# Minibinder mutations against UPF0235 protein E3J72_14100

The target is UPF0235 protein E3J72_14100 from a Planctomycetota bacterium.

Target sequence: MLEIRDSGRGIIIPVRATPGARRNAVLGLHGGRLKISVCAAPEGGKANKAVAGVLAKALRVRRSQVKLVTGETNRNKTFRVTGLTRDEIEARLNSL

Starting binder, the first reference: SLDESGGISVAPFERIAREFMRANAHLGLDAEFFEDSRDVFLYNKREGYPIRSREELLAWLRPVAAWWTQ

Modelled complex:
């Protein structure tokens, strides 16, 4: 199951970032993490921006509502999402 | 041989990916590399972007492996 948690300053979503996609996408769940594939190369922060963009689009929130918290250089990342409840996040991700 | 998508199926993908990992043991490619690459390969294939040959697969695996060389 996706291991999301309420941090008090937003909802923390664990992500597994994966390269090689022909387009950026949510692939599903893997080991309690949301698996997001991206086209972008690993360096220069482009991968992190692409992952945040995919997450914002999937949740139908603004990019400013999605912030990288941990894993700047790690395939395992966490993002904080503001403006939605835990239940809303789960519902929107399950509707994908 | 190619399947209904016009691309290689998962069995030849797995064989070639394992060969790639062995040939590139110095890169530290592990089970996560194999599993993630397979998931993305299958997703791309399902979305209409199959890989059609051994050479195309090797060309695709090289940049993916770059995520492991940090």
């Amino acid at each position: 199951m996706l291991e999301i948690r309420d941090s008090g300053r937003g909802i923390i979503i664990p992500v597994r970032a994966t390269p090689g996609a022909r387009r950026n996408a949510v692939l599903g769940l893997h080991g309690g993490r949301l698996k997001i594939s991206v086209c972008a190369a690993p360096e220069g922060g482009k991968a992190n921006k692409a992952v945040a963009g995919v997450l914002a689009k999937a949740l139908r929130v603004r990019r400013s509502q999605v912030k990288l918290v941990t894993g700047e250089t790690n395939r395992n990342k966490t993002f904080r999402v503001t403006g939605l409840t835990r239940d809303e996040i789960e519902a929107r991700l399950n509707s994908l | 041989s190619l399947d209904e998508s016009g691309g290689i199926s998962v069995a030849p993908f797995e064989r070639i990916a394992r060969e790639f990992m062995r040939a590139n043991a110095h890169l530290g490619l592990d089970a996560e590399f194999f599993e993630d690459s397979r998931d993305v390969f299958l997703y791309n294939k399902r979305e209409g972007y199959p890989i059609r040959s051994r050479e195309e697969l090797l060309a695709w695996l090289r940049p993916v492996a770059a995520w492991w060389t940090q």

All structures and outcomes here come from a structural model, so they are plausible predictions that no measurement has checked.

## Helix 2 and the target's arginines

Trial 1 is V40W/E47D, both in binder helix 2. V40 rests against the target's G20 and A21, and E47 forms a salt bridge with target R23. Predicted affinity is much lower, and the reference stays. The model cannot place this variant reliably. Tryptophan may be too large to sit beside the loop, though the two mutations cannot be separated.

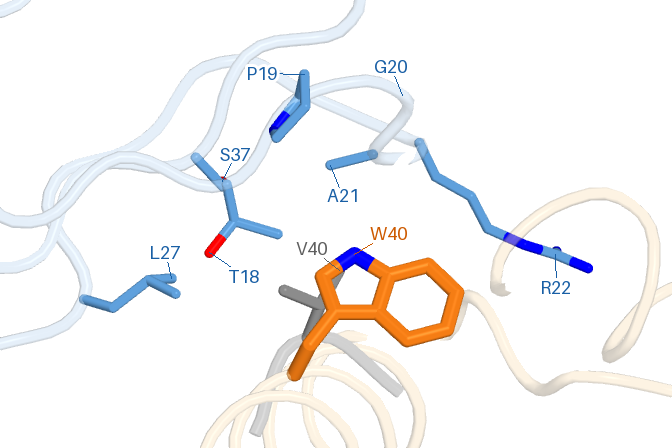
V40W near target P19, G20, A21 and S37, with the old side chain gray, the new one orange and target residues blue. Throughout, dashed lines are the polar contacts of just the one model drawn; only those that persist from model to model count as bonds in the text.

Trial 2, V40T/E47N, changes the same pair. Computed binding is about level, so neither is kept. T40 still lies against target G20 and A21 and adds hydrogen bonds to the P19 backbone and S37, while N47 has no lasting contact. A gain may be offsetting a loss.

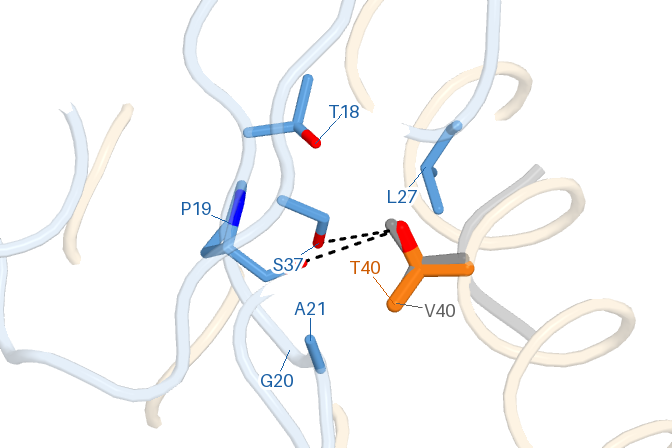
V40T beside target P19, G20, A21 and S37.

Trial 3 is E32D/E47R. Binder E32, also in helix 2, pairs with target R16 and R75, while E47 pairs with R23. Predicted affinity hardly moves, and the reference stands. D32 retains only R16, and R47 finds no stable partner, suggesting that the salt bridges to R75 and R23 contribute little.

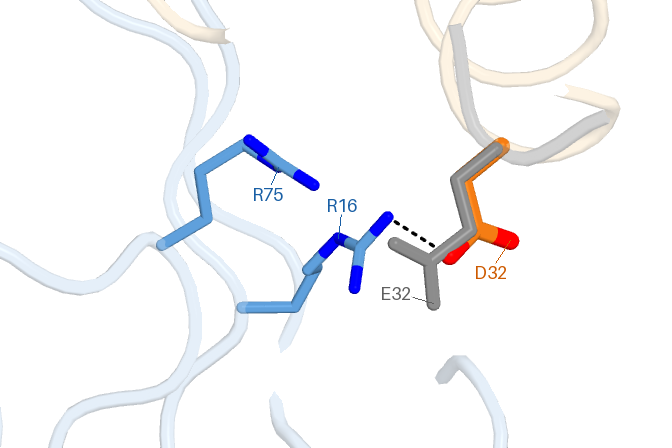
E32D with target R16 and R75.

## Helix 3 and the far end of helix 2

Trial 4 is W67V, in helix 3. The tryptophan packs against target A17, P19, V38, P42, A47 and R75, and its backbone hydrogen-bonds to R75. The variant comes out far behind in the prediction and is dropped. No dependable binding arrangement emerges, probably because valine cannot cover the broad, mostly nonpolar patch that the indole ring spans.

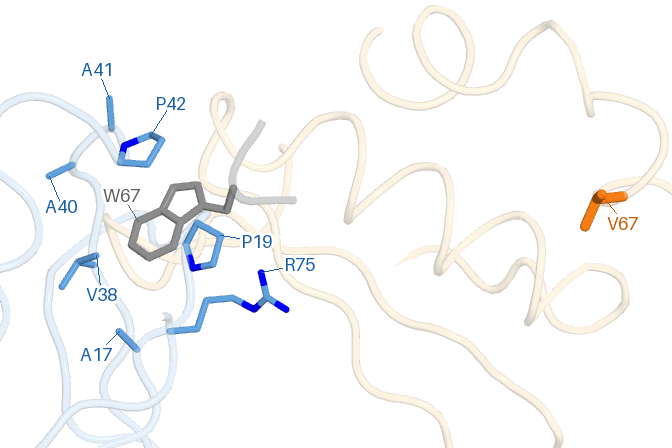
W67V, laid onto the earlier design's pose, among target A17, P19, V38, P42 and R75.

Trial 5 is Y43L/Q70I. Binder Y43 in helix 2 lies on target A25 and L27, and the C-terminal Q70 grazes P42 and T73. Computed binding goes up, and this becomes the reference. L43 packs against target L27 and I70 against P42. Both are plausible nonpolar matches, but neither can be credited alone.

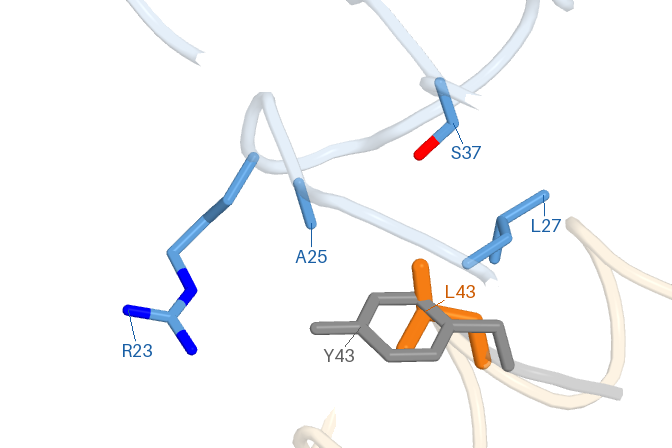
Y43L near target A25 and L27.

Trial 6 is Y49Q/W68D. Binder Y49, in the loop after helix 2, leans on target R22, and W68 in helix 3 covers P19 and R75. The pair is computed to be strongly unfavorable and is discarded. The variant's position on the target is uncertain. Losing either aromatic surface could be responsible, as could putting a charge beside proline.

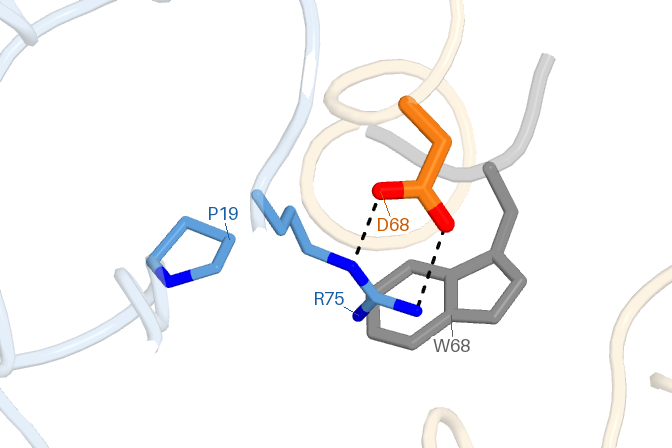
W68D with target P19 and R75.

Trial 7 is A66V, at a helix 3 position with no consistent target contact. Predicted affinity is essentially unchanged, so alanine stays. V66 only brushes target P42, while binder W67 loses a contact with A41. The extra bulk seems too peripheral to help.

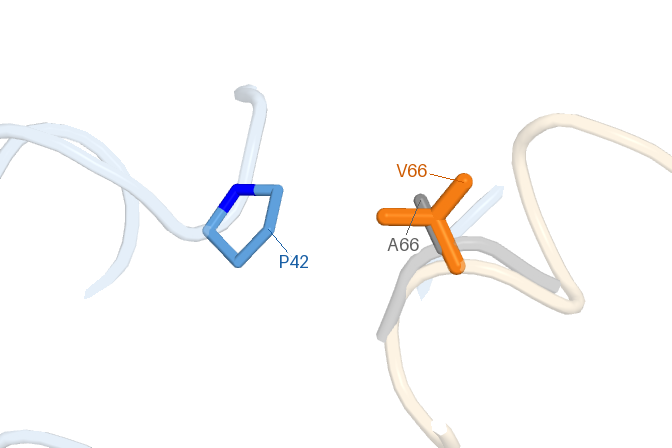
A66V near target P42.

Trial 8 is E47Q, which removes the charge from the binder's salt bridge with target R23. The mutation comes out ahead in the prediction and joins the reference. Q47 makes only glancing contact with R23, so the contacts do not explain the gain. Exposed salt bridges can be worth little, since water solvates both partners well.

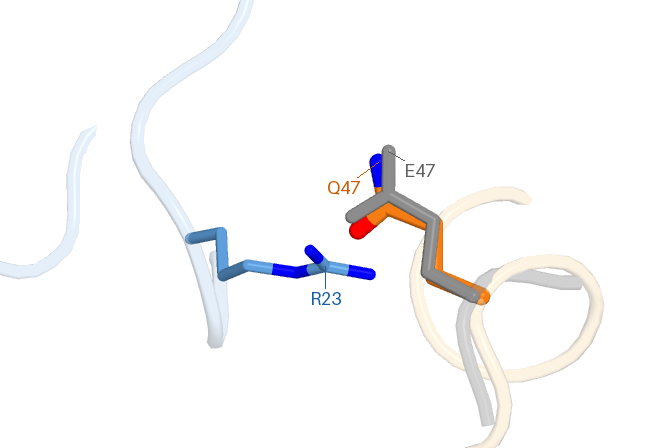
E47Q with target R23.

## Along the binding face of helix 2

Trial 9 is V40S. In the reference, the binder's valine packs against target T18, G20 and A21. Predicted affinity is higher, and S40 is carried forward. Serine stays against G20 and hydrogen-bonds to the P19 backbone and S37, while binder L43 gains contact with target A25, and W67 with T18. A small hydroxyl side chain probably satisfies these polar groups and lets the helix settle closer. Threonine made the same bonds without a net gain, but it is bulkier and was paired with E47N.

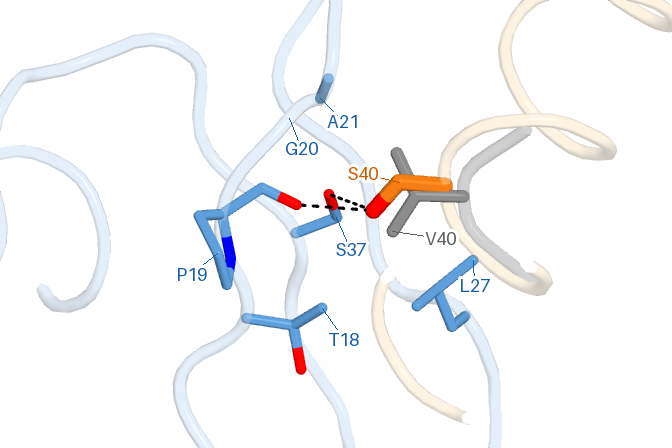
V40S beside target T18, P19, G20 and S37.

Trial 10, Q47N, shortens a binder side chain that lightly touches target R23 and A25. Computed binding goes down sharply, so Q47 remains. N47 has no persistent contact, and binder W67 loses target T18. These small changes hardly account for the drop. Asparagine's weaker helix preference might contribute, although it was tolerated alongside T40 in trial 2.

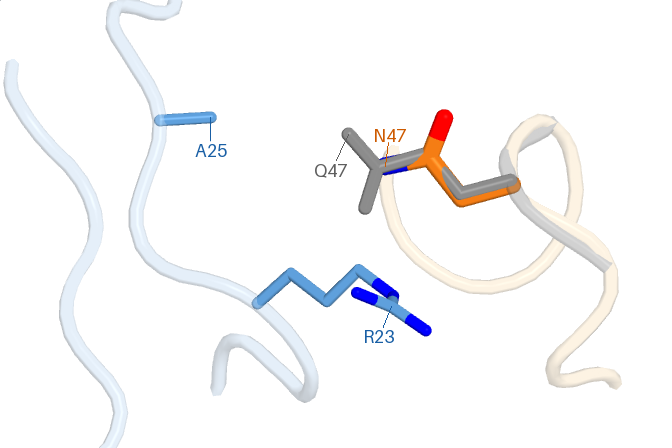
Q47N near target R23 and A25.

Trial 11 is L43D, where the binder's leucine sits on target A25 and L27. The mutation is computed to be unfavorable and is not kept. D43 touches only L27, and the binder also loses the S40 hydrogen bond to target S37 and the W67 contact with T18. A short, charged side chain is likely a poor match for this nonpolar patch.

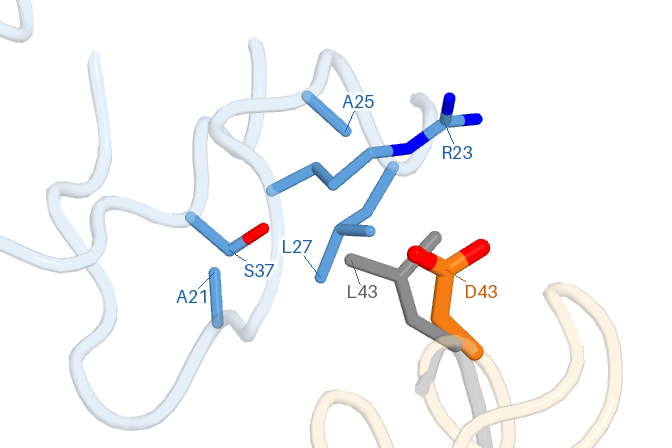
L43D with target A25, L27 and S37.

Trial 12 is E35M/D36N. Binder E35 skims target H30 and K35, whereas D36 forms salt bridges with R16 and K35 and packs against T18. Predicted affinity is far lower, leaving the reference in place. Neither new residue holds a contact. Binder E32, S40 and L43 lose interactions with target R16, S37 and A25 respectively, while binder A66 and I70 pick up P42 and T73. The binder may tilt once these charges are gone.

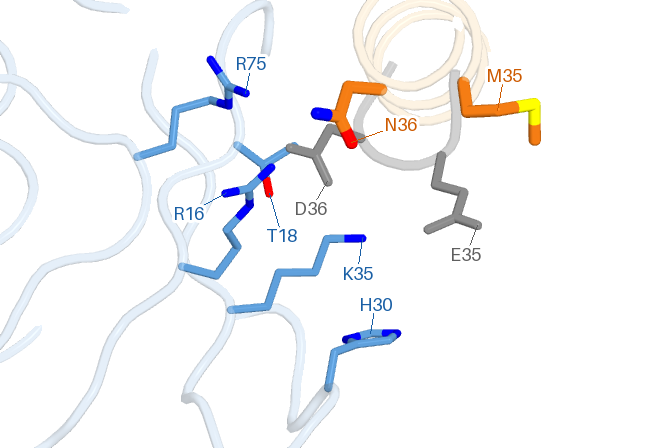
E35M/D36N among target R16, T18, H30 and K35.

Trial 13 is D36N alone, at the same junction of target R16, K35 and T18. It too comes out far behind in the prediction and is set aside. N36 merely grazes R16 and R75, and binder S40, L43 and V64 lose their respective contacts with target S37, A25 and P19. Asparagine is nearly the same shape as aspartate, so the negative charge is probably what holds this region. This mutation could explain trial 12 by itself.

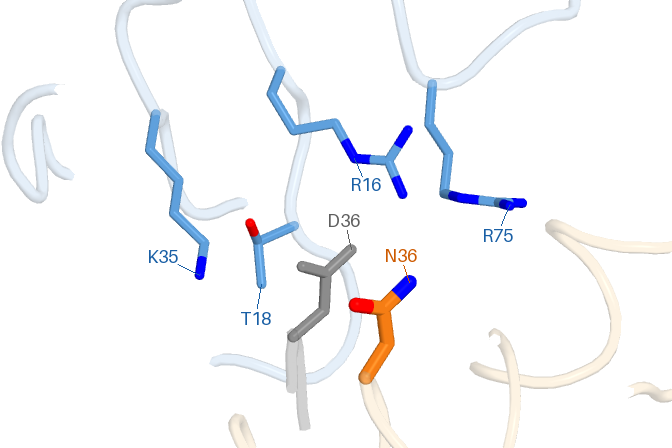
D36N among target R16, T18, K35 and R75.

## The interface edges and the loop at G20

Trial 14 is I70A, trimming the binder's terminal residue where it meets target P42. Computed binding holds steady, and I70 is retained. Alanine still reaches P42, so the larger side chain appears to add little. This hints that Y43L mattered more in trial 5, though it was never tested alone.

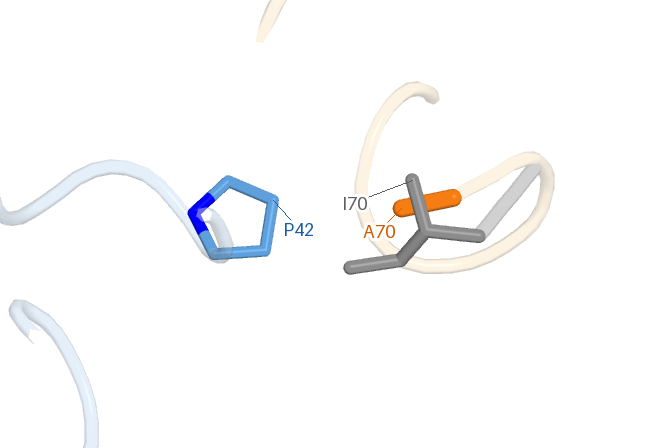
I70A beside target P42.

Trial 15 is E32D alone. The binder's glutamate packs against target R16 and forms salt bridges with it and R75. The mutation is computed to be roughly neutral, so E32 stays. As in trial 3, aspartate keeps R16 and gives up R75, suggesting that the longer reach is dispensable.

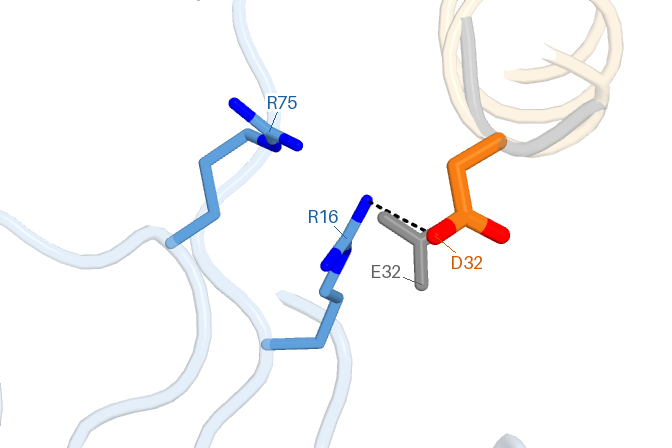
E32D with target R16 and R75.

Trial 16 is S40F, replacing the binder serine that touches target G20 and hydrogen-bonds to the P19 backbone and S37. Predicted affinity is much lower, and S40 is kept. The model settles on no trustworthy complex. Phenylalanine cannot make those bonds, but neither could the tolerated valine, so crowding is the likelier cause. That also fits the tryptophan in trial 1.

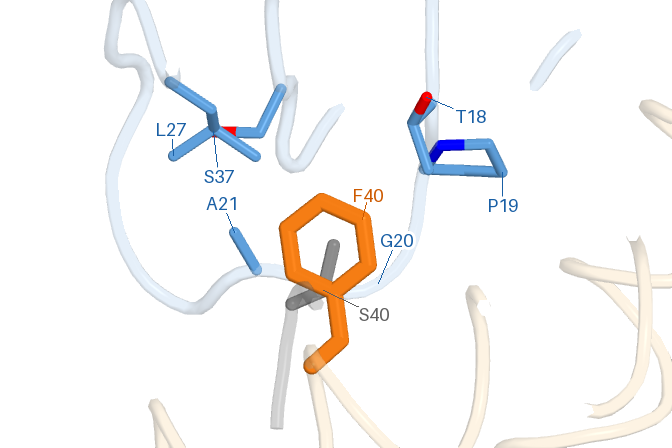
S40F near target P19, G20, A21 and S37.

Trial 17 is W60M, in helix 3. The binder's tryptophan lies against target G20 and hydrogen-bonds to its backbone. Computed binding goes down steeply, and the reference is unchanged. M60 still touches G20 but lacks the hydrogen bond. Binder E32, W67 and W68 lose packing with target R16, T18 and P19 respectively. The backbone of binder Y49 and P50 now hydrogen-bonds to target R22, but binder R52 comes near that like charge. The rigid indole and its NH probably help keep the binder aligned.

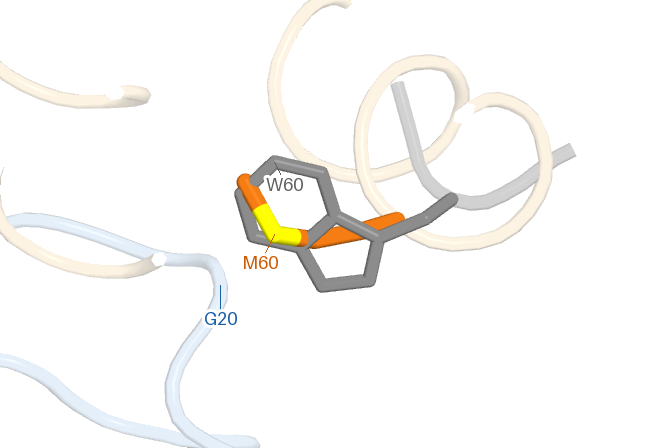
W60M beside target G20.

## What the target wants from a binder

The best design comes from trial 9 and carries V40S/Y43L/E47Q/Q70I. Its modelled interface is confident, and its predicted affinity is much higher than that of the starting binder.

Final sequence: SLDESGGISVAPFERIAREFMRANAHLGLDAEFFEDSRDSFLLNKRQGYPIRSREELLAWLRPVAAWWTI

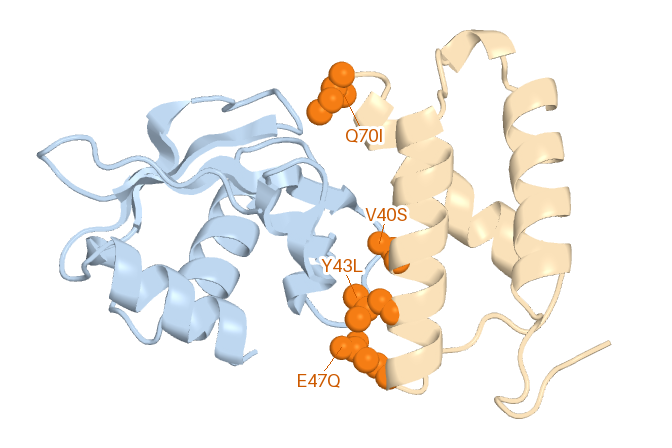
The whole final complex, with the target pale blue, the binder pale orange and side chains that differ from the start as orange spheres.

The predictions favor a binder that fits closely around the target's stretch from R16 to R23. On helix 2, they favor a negative charge at 36 facing target R16 and K35, a small hydroxyl side chain at 40 for the P19 backbone and S37, and leucine at 43 against A25 and L27. Glutamine does best at 47, for unclear reasons. Binder D39 pairs with target K35 and N44 hydrogen-bonds to the backbone of G20 and R22, though neither was varied.

On helix 3, they favor tryptophan at 60 for the target's G20 backbone and at 67 for the patch around P19, V38 and P42. Binder Y49 and W68 are worth keeping, although they were only replaced together. There is more freedom at the edges, where 32 accepts either acid and 66 and 70 accept the nonpolar swaps tried.

The predictions argue against an aromatic at 40, a neutral amide at 36, aspartate at 43, shortening Q47 to asparagine, and shrinking W60 or W67.